The starting design is a nanobody modelled against subunit E of formylmethanofuran dehydrogenase, with all three of its CDR loops resting on a mostly helical surface. None of these binders has been made or assayed, so every structure and outcome here is a prediction.

Target sequence: MDDNLRDWDRAVAFHGHTCPGLAIGYRAAKIALRELAAGRASDEELVAIVETDACGVDALQVLTGCTLGKGNLLYRDYGKHVFTVGNRNTGAAVRVAFTGGSWQEDEEYRQLRARVLGGQATPAEKETYGRYQEQRLQHILEAPEEEIFKAEHVELVLPPKARLFNSVTCSFCGEPVAEVRARVREGRFACIPCAEKYSRGWGED

Starting nanobody: EVQLVESGGGLVQAGGSLRLSCVASGISIRFHSMAWYRQPPGNERDWVATIFLSEKDYADSVKGRFTVSRDNAKNTLYLQMNSLEPEDTATYYCWDYFNDIWGQGTLVTVSS

Predicted structure:
């Protein structure tokens, strides 16, 4: 069985359903991994940089093994469907941007989407919206890469690796917090939520 | 409920052809990886072919002789089997990887 053909199913199983956003991340990850493998030794430590927190990040995590919890997935909140996958050891990376190609959303589609998301759509309108979503999904999955993606080889630029840090106890909620993330409030350690929350005072309400 | 129903099996002479069908209900197969497996008498299930959209992959033992295809409008998976050999005798199953659902199978017997 070809594991490459199973990658989509693994991404869908992780994410819980099919959608256009998942397909964007799926294709971007396959492009990046292919381009990295073409220039590469076998023992790689991968890292990913994502410029969105949309559904496609789930597919990228599944295909690359770069995850938030492992600390080898970095998020930059730019709102762009851009996925960079690199090798930490060589410094080589591939940046894949979704460009959308010639796919056009007309005013009818935008109005239909608004009614569906707002809970105002009829059953017929929900069905029509579903057909639009399937068409978009198929387009993203099957369109030539060069029509809907731009890929480029780049140098991997990472922030310094996180160091191991001691935990301290928040004096206000009692929860442990990494020392480097703790604040000082009233001469005591505080987690960020407690430091920011108590600037309003819990007696103000 | 998701169901897969195979049909098209039967008795055929070596060198002949058969076309198997797998009709899905309760799920659209359009965006799922679908597969054919076969179970020879007294043996474990063996992978035969997989399809995802237009991408297809085959076991070495059937490559060049079998073709997997799909009709999304009929929600049906097909396996065209040509140049059949007695070792192709098996119960053939379709499988939806995402839901982990199997059909009941259709028996193919290839006589020498």
């Amino acid at each position: 069985m070809d594991d490459n053909l199973r990658d989509w199913d693994r991404a869908v199983a992780f994410h819980g359903h099919t959608c256009p956003g998942l397909a964007i991340g799926y294709r971007a990850a396959k492009i990046a991994l292919r381009e990295l493998a073409a220039g590469r030794a076998s023992d790689e430590e991968l890292v990913a940089i994502v410029e969105t927190d949309a559904c496609g990040v789930d597919a990228l995590q599944v295909l690359t093994g770069c995850t938030l919890g492992k600390g080898n997935l970095l998020y930059r909140d730019y709102g762009k469907h851009v996925f960079t996958v690199g090798n930490r050891n060589t410094g080589a990376a591939v940046r894949v941007a979704f460009t959308g190609g010639s796919w056009q959303e007309d005013e009818e589609y935008r109005q239909l989407r608004a009614r569906v998301l707002g809970g105002q759509a009829t059953p017929a309108e929900k069905e029509t919206y579903g057909r639009y979503q399937e068409q978009r999904l198929q387009h993203i999955l099957e369109a030539p890469e060069e029509e809907i993606f731009k890929a480029e080889h780049v140098e991997l630029v990472l922030p310094p690796k996180a160091r191991l840090f001691n935990s301290v106890t928040c004096s206000f909620c009692g929860e442990p917090v990494a020392e480097v993330r703790a604040r000082v409030r009233e001469g005591r350690f505080a987690c960020i939520p407690c430091a920011e929350k108590y600037s309003r005072g819990w007696g103000e309400d | 409920e998701v169901q897969l129903v195979e049909s098209g099996g039967g008795l055929v002479q070596a060198g002949g052809s058969l076309r198997l069908s797998c009709v899905a209900s309760g799920i659209s197969i359009r965006f799922h990886s679908m597969a054919w497996y076969r179970q020879p008498p007294g043996n474990e299930r063996d992978w035969v072919a997989t399809i995802f959209l237009s991408e297809k992959d085959y076991a070495d033992s059937v490559k060049g002789r079998f073709t997997v295809s799909r009709d999304n409008a009929k929600n049906t998976l097909y396996l065209q089997m040509n140049s059949l050999e007695p070792e192709d005798t098996a119960t053939y199953y379709c499988w939806d990887y995402f839901n982990d659902i199997w059909g009941q199978g259709t028996l193919v017997t290839v006589s020498s």

Residues are numbered sequentially along each chain, not by an antibody scheme. CDR1 and CDR2 span the target's N-terminal segment and its helix from Glu134 to Glu142, while CDR3 lies by target Asp9, Val12 and Ala13. Each variant is built from and compared with the working design, the best so far.

Problem: Binder Thr50 in CDR2 rests against target Leu5. What follows from mutating threonine 50 to glutamine?

Solution: The variant ranks worse, so Thr50 stays. It cannot be placed reliably on the target, but a longer polar side chain may be a poor neighbor for leucine.

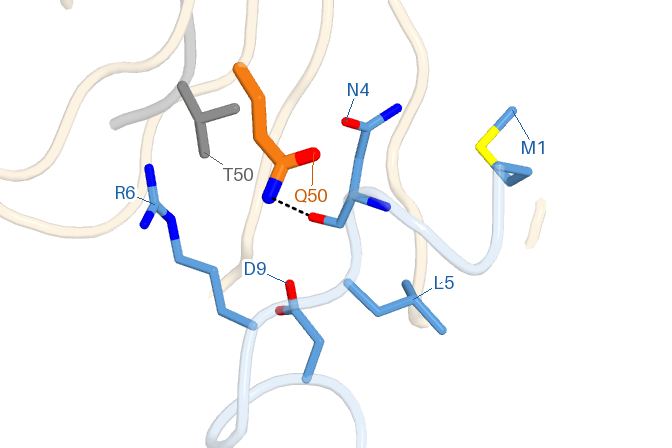
Threonine 50 to glutamine, with the old side chain gray, the new one orange, and target residues including Leu5 and Arg6 blue. Each close-up shows one of several predicted models, with close polar atoms joined by dashes; the text counts only contacts that most of the models share.

Problem: In CDR2, Phe52 touches target Trp8, Tyr26 and Leu141, and Glu55 touches target Leu5. How does phenylalanine 52 to tyrosine fare alongside glutamate 55 to tryptophan?

Solution: The pair is computed to be unfavorable and is dropped. No dependable structure emerges, and the cost cannot be assigned to either mutation.

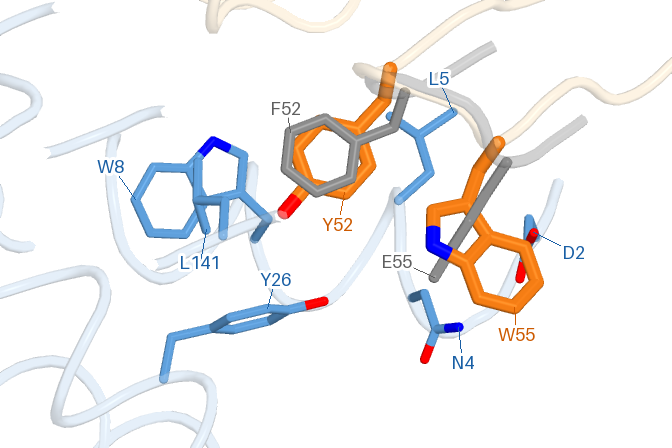
Phenylalanine 52 to tyrosine and glutamate 55 to tryptophan, near target Leu5, Trp8, Tyr26 and Leu141.

Problem: Ser33 in CDR1 hydrogen-bonds to target Asp9 and the backbone of target Leu5. What does serine 33 to threonine do?

Solution: It is predicted to be harmful, and serine remains. The binding geometry is uncertain, though the added methyl group may crowd these hydrogen bonds.

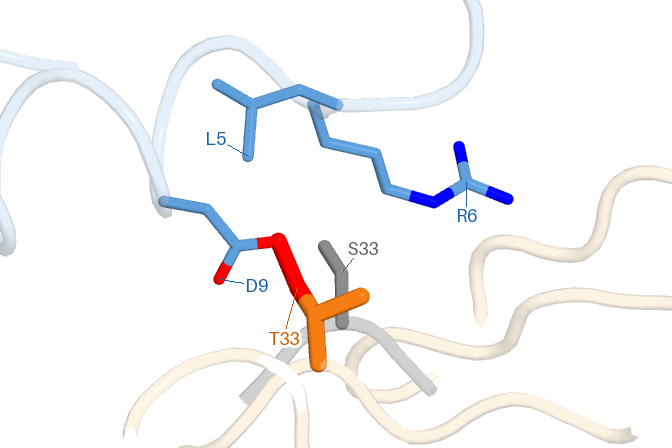
Serine 33 to threonine, beside target Leu5, Arg6 and Asp9.

Problem: Phe31 in CDR1 lies on target Glu134, Leu137, Gln138 and Leu141, and its backbone bonds to target Trp8. Leu53 in CDR2 meets target Leu141 and Glu142. What about phenylalanine 31 to leucine with leucine 53 to arginine?

Solution: This variant is predicted to bind worse and is set aside. Its placement is unclear. Either mutation could weaken nonpolar packing along the target helix.

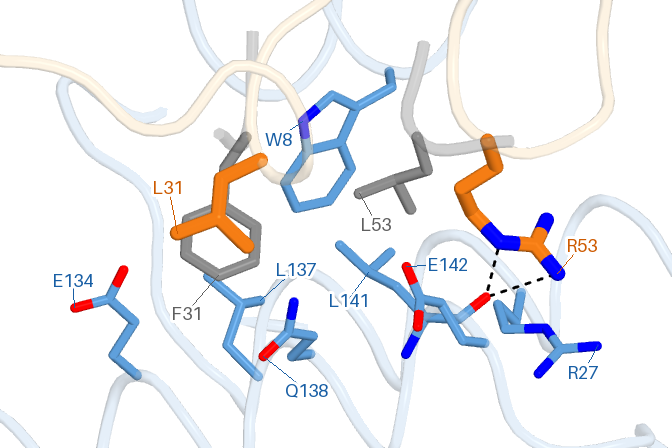
Phenylalanine 31 to leucine and leucine 53 to arginine, by target Trp8, Leu137, Leu141 and Glu142.

Problem: Phe98 in CDR3 covers target Val12 and Ala13. How does phenylalanine 98 to aspartate compare?

Solution: It is predicted to destabilize the complex and is not kept. The model offers no reliable arrangement, but a carboxylate would likely give up water for little return on this nonpolar patch.

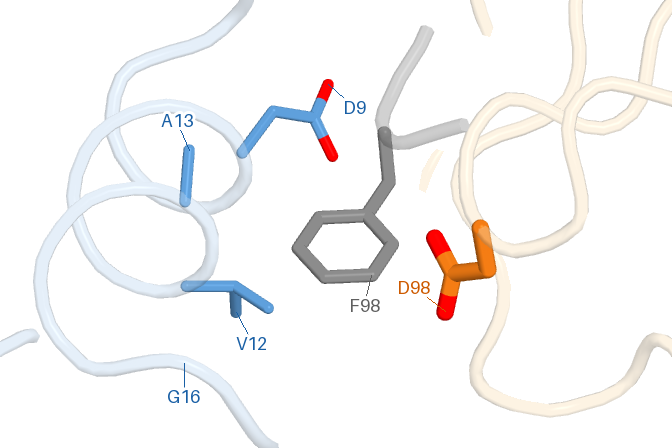
Phenylalanine 98 to aspartate, near target Val12 and Ala13.

Problem: Asp57 in CDR2 hydrogen-bonds to the backbone of target Asp2, close to that residue's negative charge. What is the effect of aspartate 57 to alanine?

Solution: The mutation is computed to be favorable and enters the working design. Ala57 still touches Asp2, and relief of charge repulsion probably outweighs the lost bond. Elsewhere, binder Phe52 reaches target Leu5 and binder Phe98 reaches target Asp9, while binder Ser33 loses a hydrogen bond to Asp9.

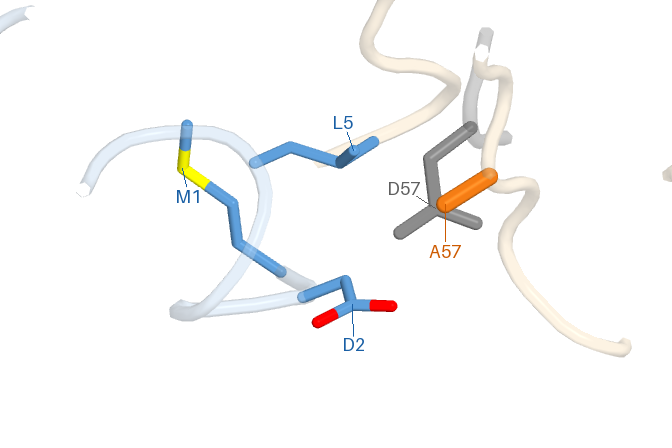
Aspartate 57 to alanine, beside target Met1, Asp2 and Leu5.

Problem: Binder Ala57 touches target Asp2, and binder Phe98 now lies on target Asp9 and Val12. What comes of alanine 57 to glutamate plus phenylalanine 98 to valine?

Solution: The variant ranks better, and both mutations carry forward. Val98 keeps the same partners, while Glu57 has no persistent contact, so its charge may stay clear of Asp2. Binder Ser33 regains its bond to Asp9, though some packing on target Leu5, Arg6 and Tyr26 is lost. Neither mutation can be credited alone.

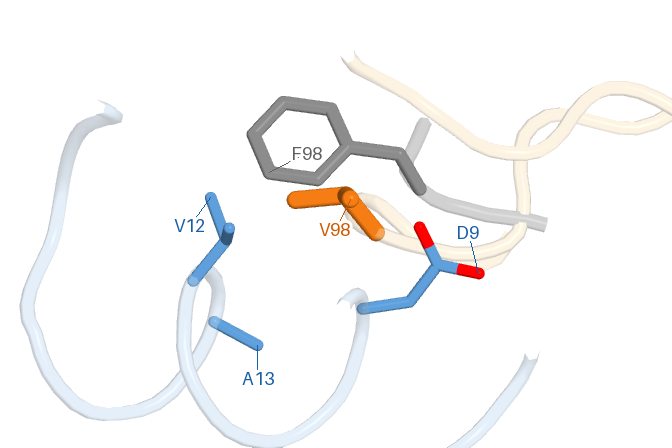
Phenylalanine 98 to valine, with target Asp9, Val12 and Ala13.

Problem: Arg30 in CDR1 leans on target Glu134, forms a salt bridge with it, and hydrogen-bonds to target Gln138. How does arginine 30 to lysine rank?

Solution: It ranks worse, leaving arginine in place. Lysine keeps both polar interactions but loses the packing, which suggests that arginine's broad, flat end supplies useful surface as well as charge.

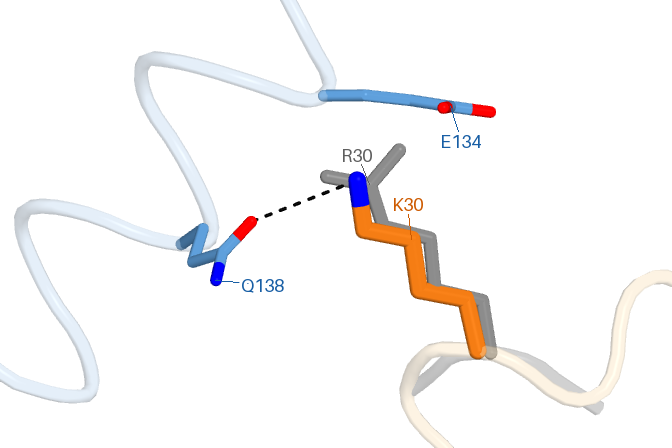
Arginine 30 to lysine, facing target Glu134 and Gln138.

Problem: Binder Phe52 now contacts only target Trp8. What happens with phenylalanine 52 to tryptophan?

Solution: This is predicted to stabilize the complex and joins the working design. Trp52 touches target Arg6, Trp8, Tyr26 and Leu141, so the larger ring system probably fills the space more completely.

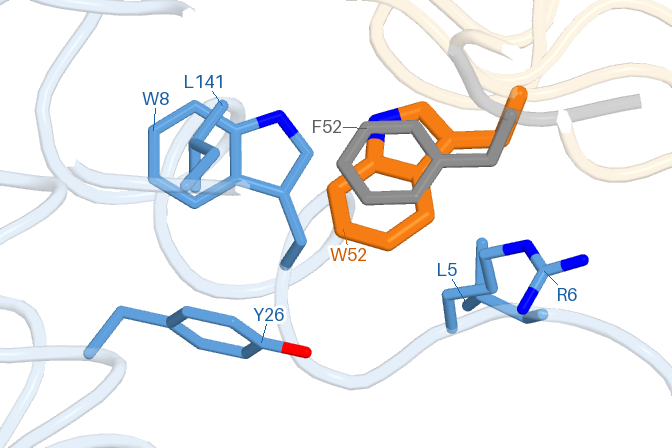
Phenylalanine 52 to tryptophan, among target Arg6, Trp8, Tyr26 and Leu141.

Problem: Binder Ser33 now hydrogen-bonds to target Arg6 and Asp9. What does serine 33 to aspartate bring?

Solution: The variant is predicted to bind far worse and is discarded. Its structure is uncertain, but repulsion from Asp9 and added bulk may outweigh any attraction to Arg6.

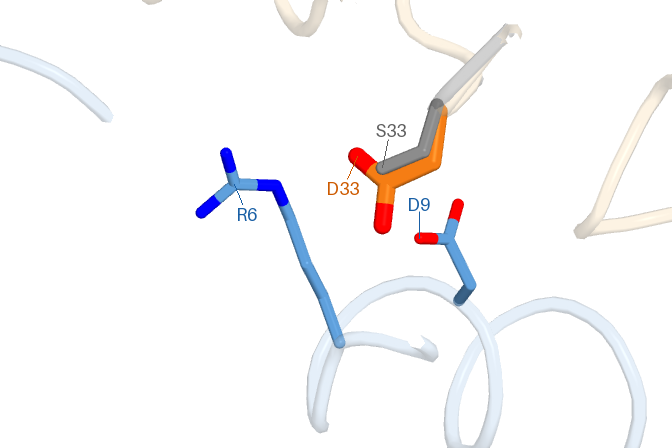
Serine 33 to aspartate, overlaid on the working design's pose by target Arg6 and Asp9.

Problem: Binder Trp52 sits among target Arg6, Trp8, Tyr26 and Leu141, and binder Glu55 forms a salt bridge with Arg6. What results from tryptophan 52 to phenylalanine with glutamate 55 to lysine?

Solution: The pair is predicted to be harmless, ranking about the same, and the working design stands. Phe52 touches only Trp8, and Lys55 has no lasting partner. These lost contacts do not explain the even result.

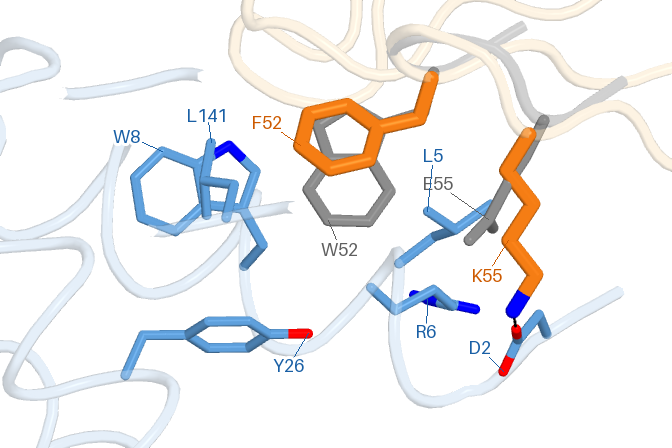
Tryptophan 52 to phenylalanine and glutamate 55 to lysine, near target Arg6, Trp8 and Tyr26.

Problem: Binder Val98 rests on target Asp9, Val12 and Ala13. How does valine 98 to leucine fare?

Solution: It is computed to be strongly unfavorable, so valine stays. Leucine keeps Val12 and Ala13 but loses Asp9. Its shape may fit less well, although that small contact change hardly accounts for so large a drop.

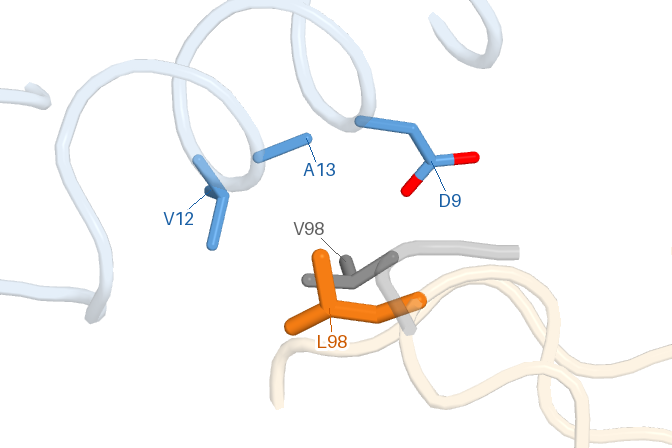
Valine 98 to leucine, against target Asp9, Val12 and Ala13.

Problem: With binder Ser33 bonded to target Arg6 and Asp9, what follows from serine 33 to lysine?

Solution: The variant ranks far worse and is dropped. Lys33 touches Asp9 and bonds to the backbone of target Leu5, but serine's bonds are gone. Arg6 shifts its contacts from binder Trp52, Glu55 and Glu57 to binder Tyr97, losing salt bridges with the glutamates. The long side chain seems to disturb its whole neighborhood.

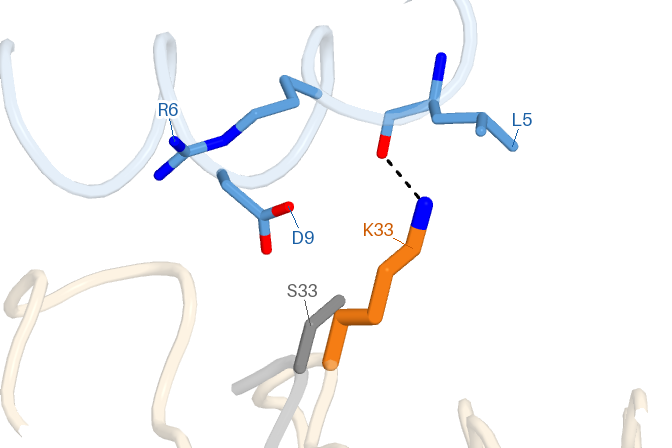
Serine 33 to lysine, with target Leu5, Arg6 and Asp9.

Problem: Asp100 in CDR3 has no consistent contact with the target. What does aspartate 100 to glutamine do?

Solution: The mutation is predicted to be helpful and is kept. Gln100 only grazes target Leu5, and binder Glu57 loses its salt bridge with target Arg6, so the contacts leave the gain unexplained.

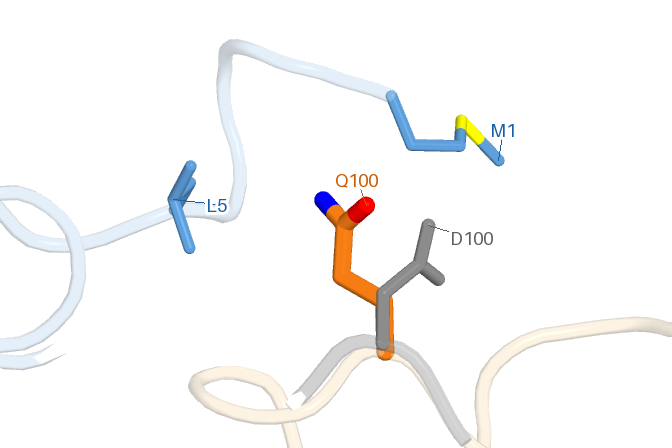
Aspartate 100 to glutamine, near target Met1 and Leu5.

Problem: Binder Ser33 holds target Asp9 through backbone and side-chain hydrogen bonds. What is the effect of serine 33 to tyrosine?

Solution: It is predicted to destabilize the complex greatly, and serine is retained. Tyr33 lies against Asp9 without those bonds. Binder Trp52 and Glu55 lose target Arg6, and binder Tyr97 loses target Leu5, as might happen if the ring is too large for the site.

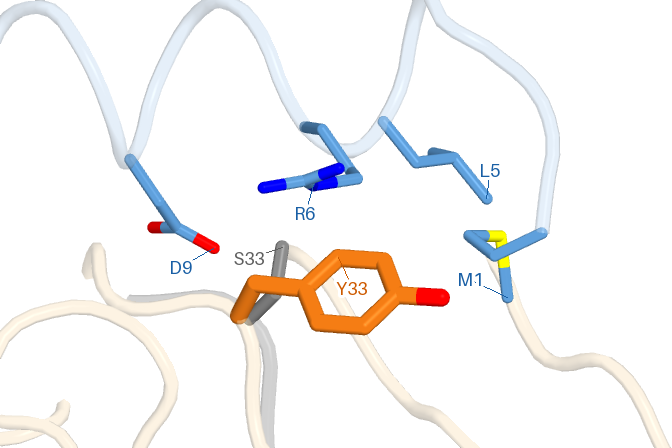
Serine 33 to tyrosine, beside target Leu5, Arg6 and Asp9.

Problem: Binder Glu55 pairs with target Arg6, and Tyr97 in CDR3 lies on target Leu5 and Asp9. How does glutamate 55 to glycine with tyrosine 97 to aspartate compare?

Solution: Together they are predicted to be very harmful, and neither is kept. No trustworthy pose is found. The lost salt bridge, the lost ring or a new negative charge near Asp9 could each contribute.

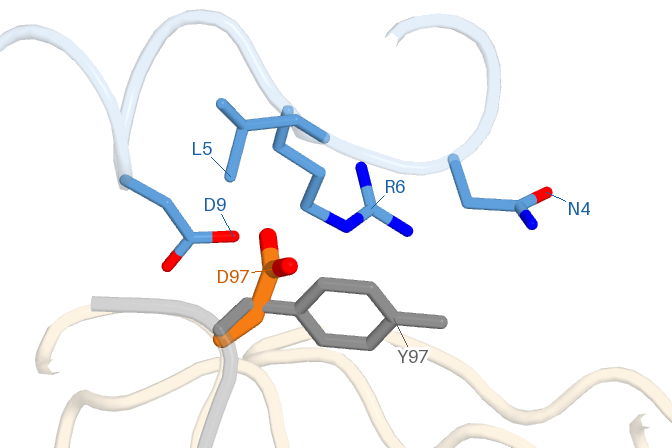
Tyrosine 97 to aspartate, overlaid on the working design's pose near target Leu5, Arg6 and Asp9.

Problem: Binder Tyr97 still meets target Leu5 and Asp9. What about tyrosine 97 to threonine?

Solution: The variant is predicted to bind worse, so tyrosine remains. Thr97 touches the same residues, but perhaps covers less of their surface.

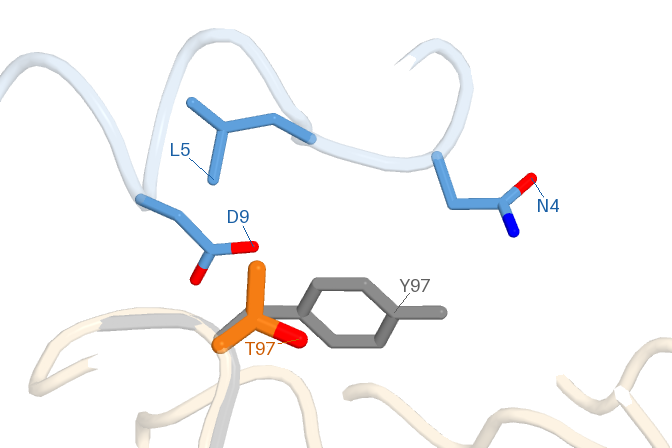
Tyrosine 97 to threonine, by target Asn4, Leu5 and Asp9.

Problem: Binder Trp52 now lies against target Arg6, Trp8 and Tyr26. What comes of tryptophan 52 to tyrosine?

Solution: It ranks far worse, and tryptophan stays. Tyr52 keeps only Arg6, the nanobody shifts, and binder Leu53 trades target Glu142 for Trp8. A smaller ring bearing a hydroxyl probably suits this aromatic patch poorly.

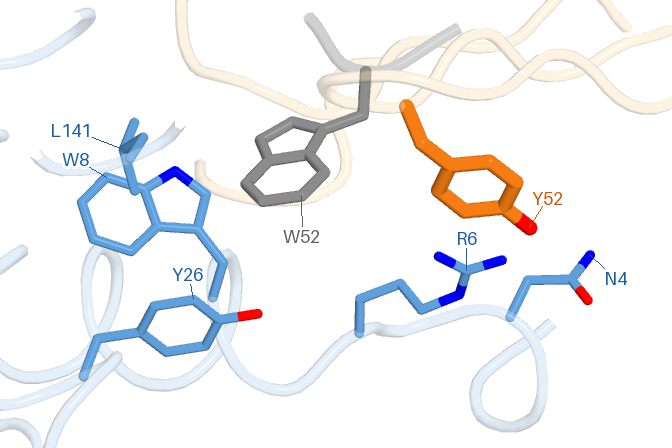
Tryptophan 52 to tyrosine, among target Arg6, Trp8 and Tyr26.

The best design overall carries phenylalanine 52 to tryptophan, aspartate 57 to glutamate, phenylalanine 98 to valine and aspartate 100 to glutamine. It ranks far better than the start, and its interface is predicted with confidence.

Final nanobody: EVQLVESGGGLVQAGGSLRLSCVASGISIRFHSMAWYRQPPGNERDWVATIWLSEKEYADSVKGRFTVSRDNAKNTLYLQMNSLEPEDTATYYCWDYVNQIWGQGTLVTVSS

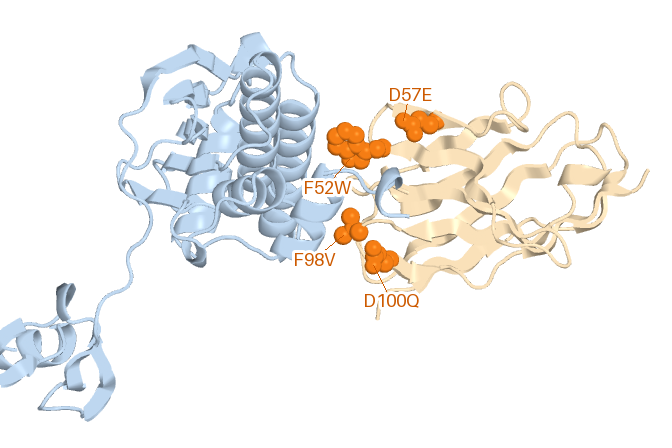
The final complex, with the target pale blue, the binder pale orange, and side chains that differ from the start as orange spheres.

Along the target's Glu134 to Glu142 helix, the predictions favor binder Arg30 over lysine, together with nonpolar packing from Phe31 and Leu53, which are tested only as a pair. They favor tryptophan at binder position 52 against target Arg6, Trp8 and Tyr26, and a small serine at 33 bonding to target Asp9. In CDR3 they prefer tyrosine at 97 over target Leu5, and compact valine at 98 on target Val12 and Ala13. Neutral glutamine is preferred to aspartate at 100 for unclear reasons, while the salt bridge from binder Glu55 to target Arg6 is not shown to be essential.

The predictions disfavor larger side chains at binder position 33, glutamine at 50, tyrosine at 52, threonine at 97, leucine or aspartate at 98, and an aspartate at 57 held close to target Asp2.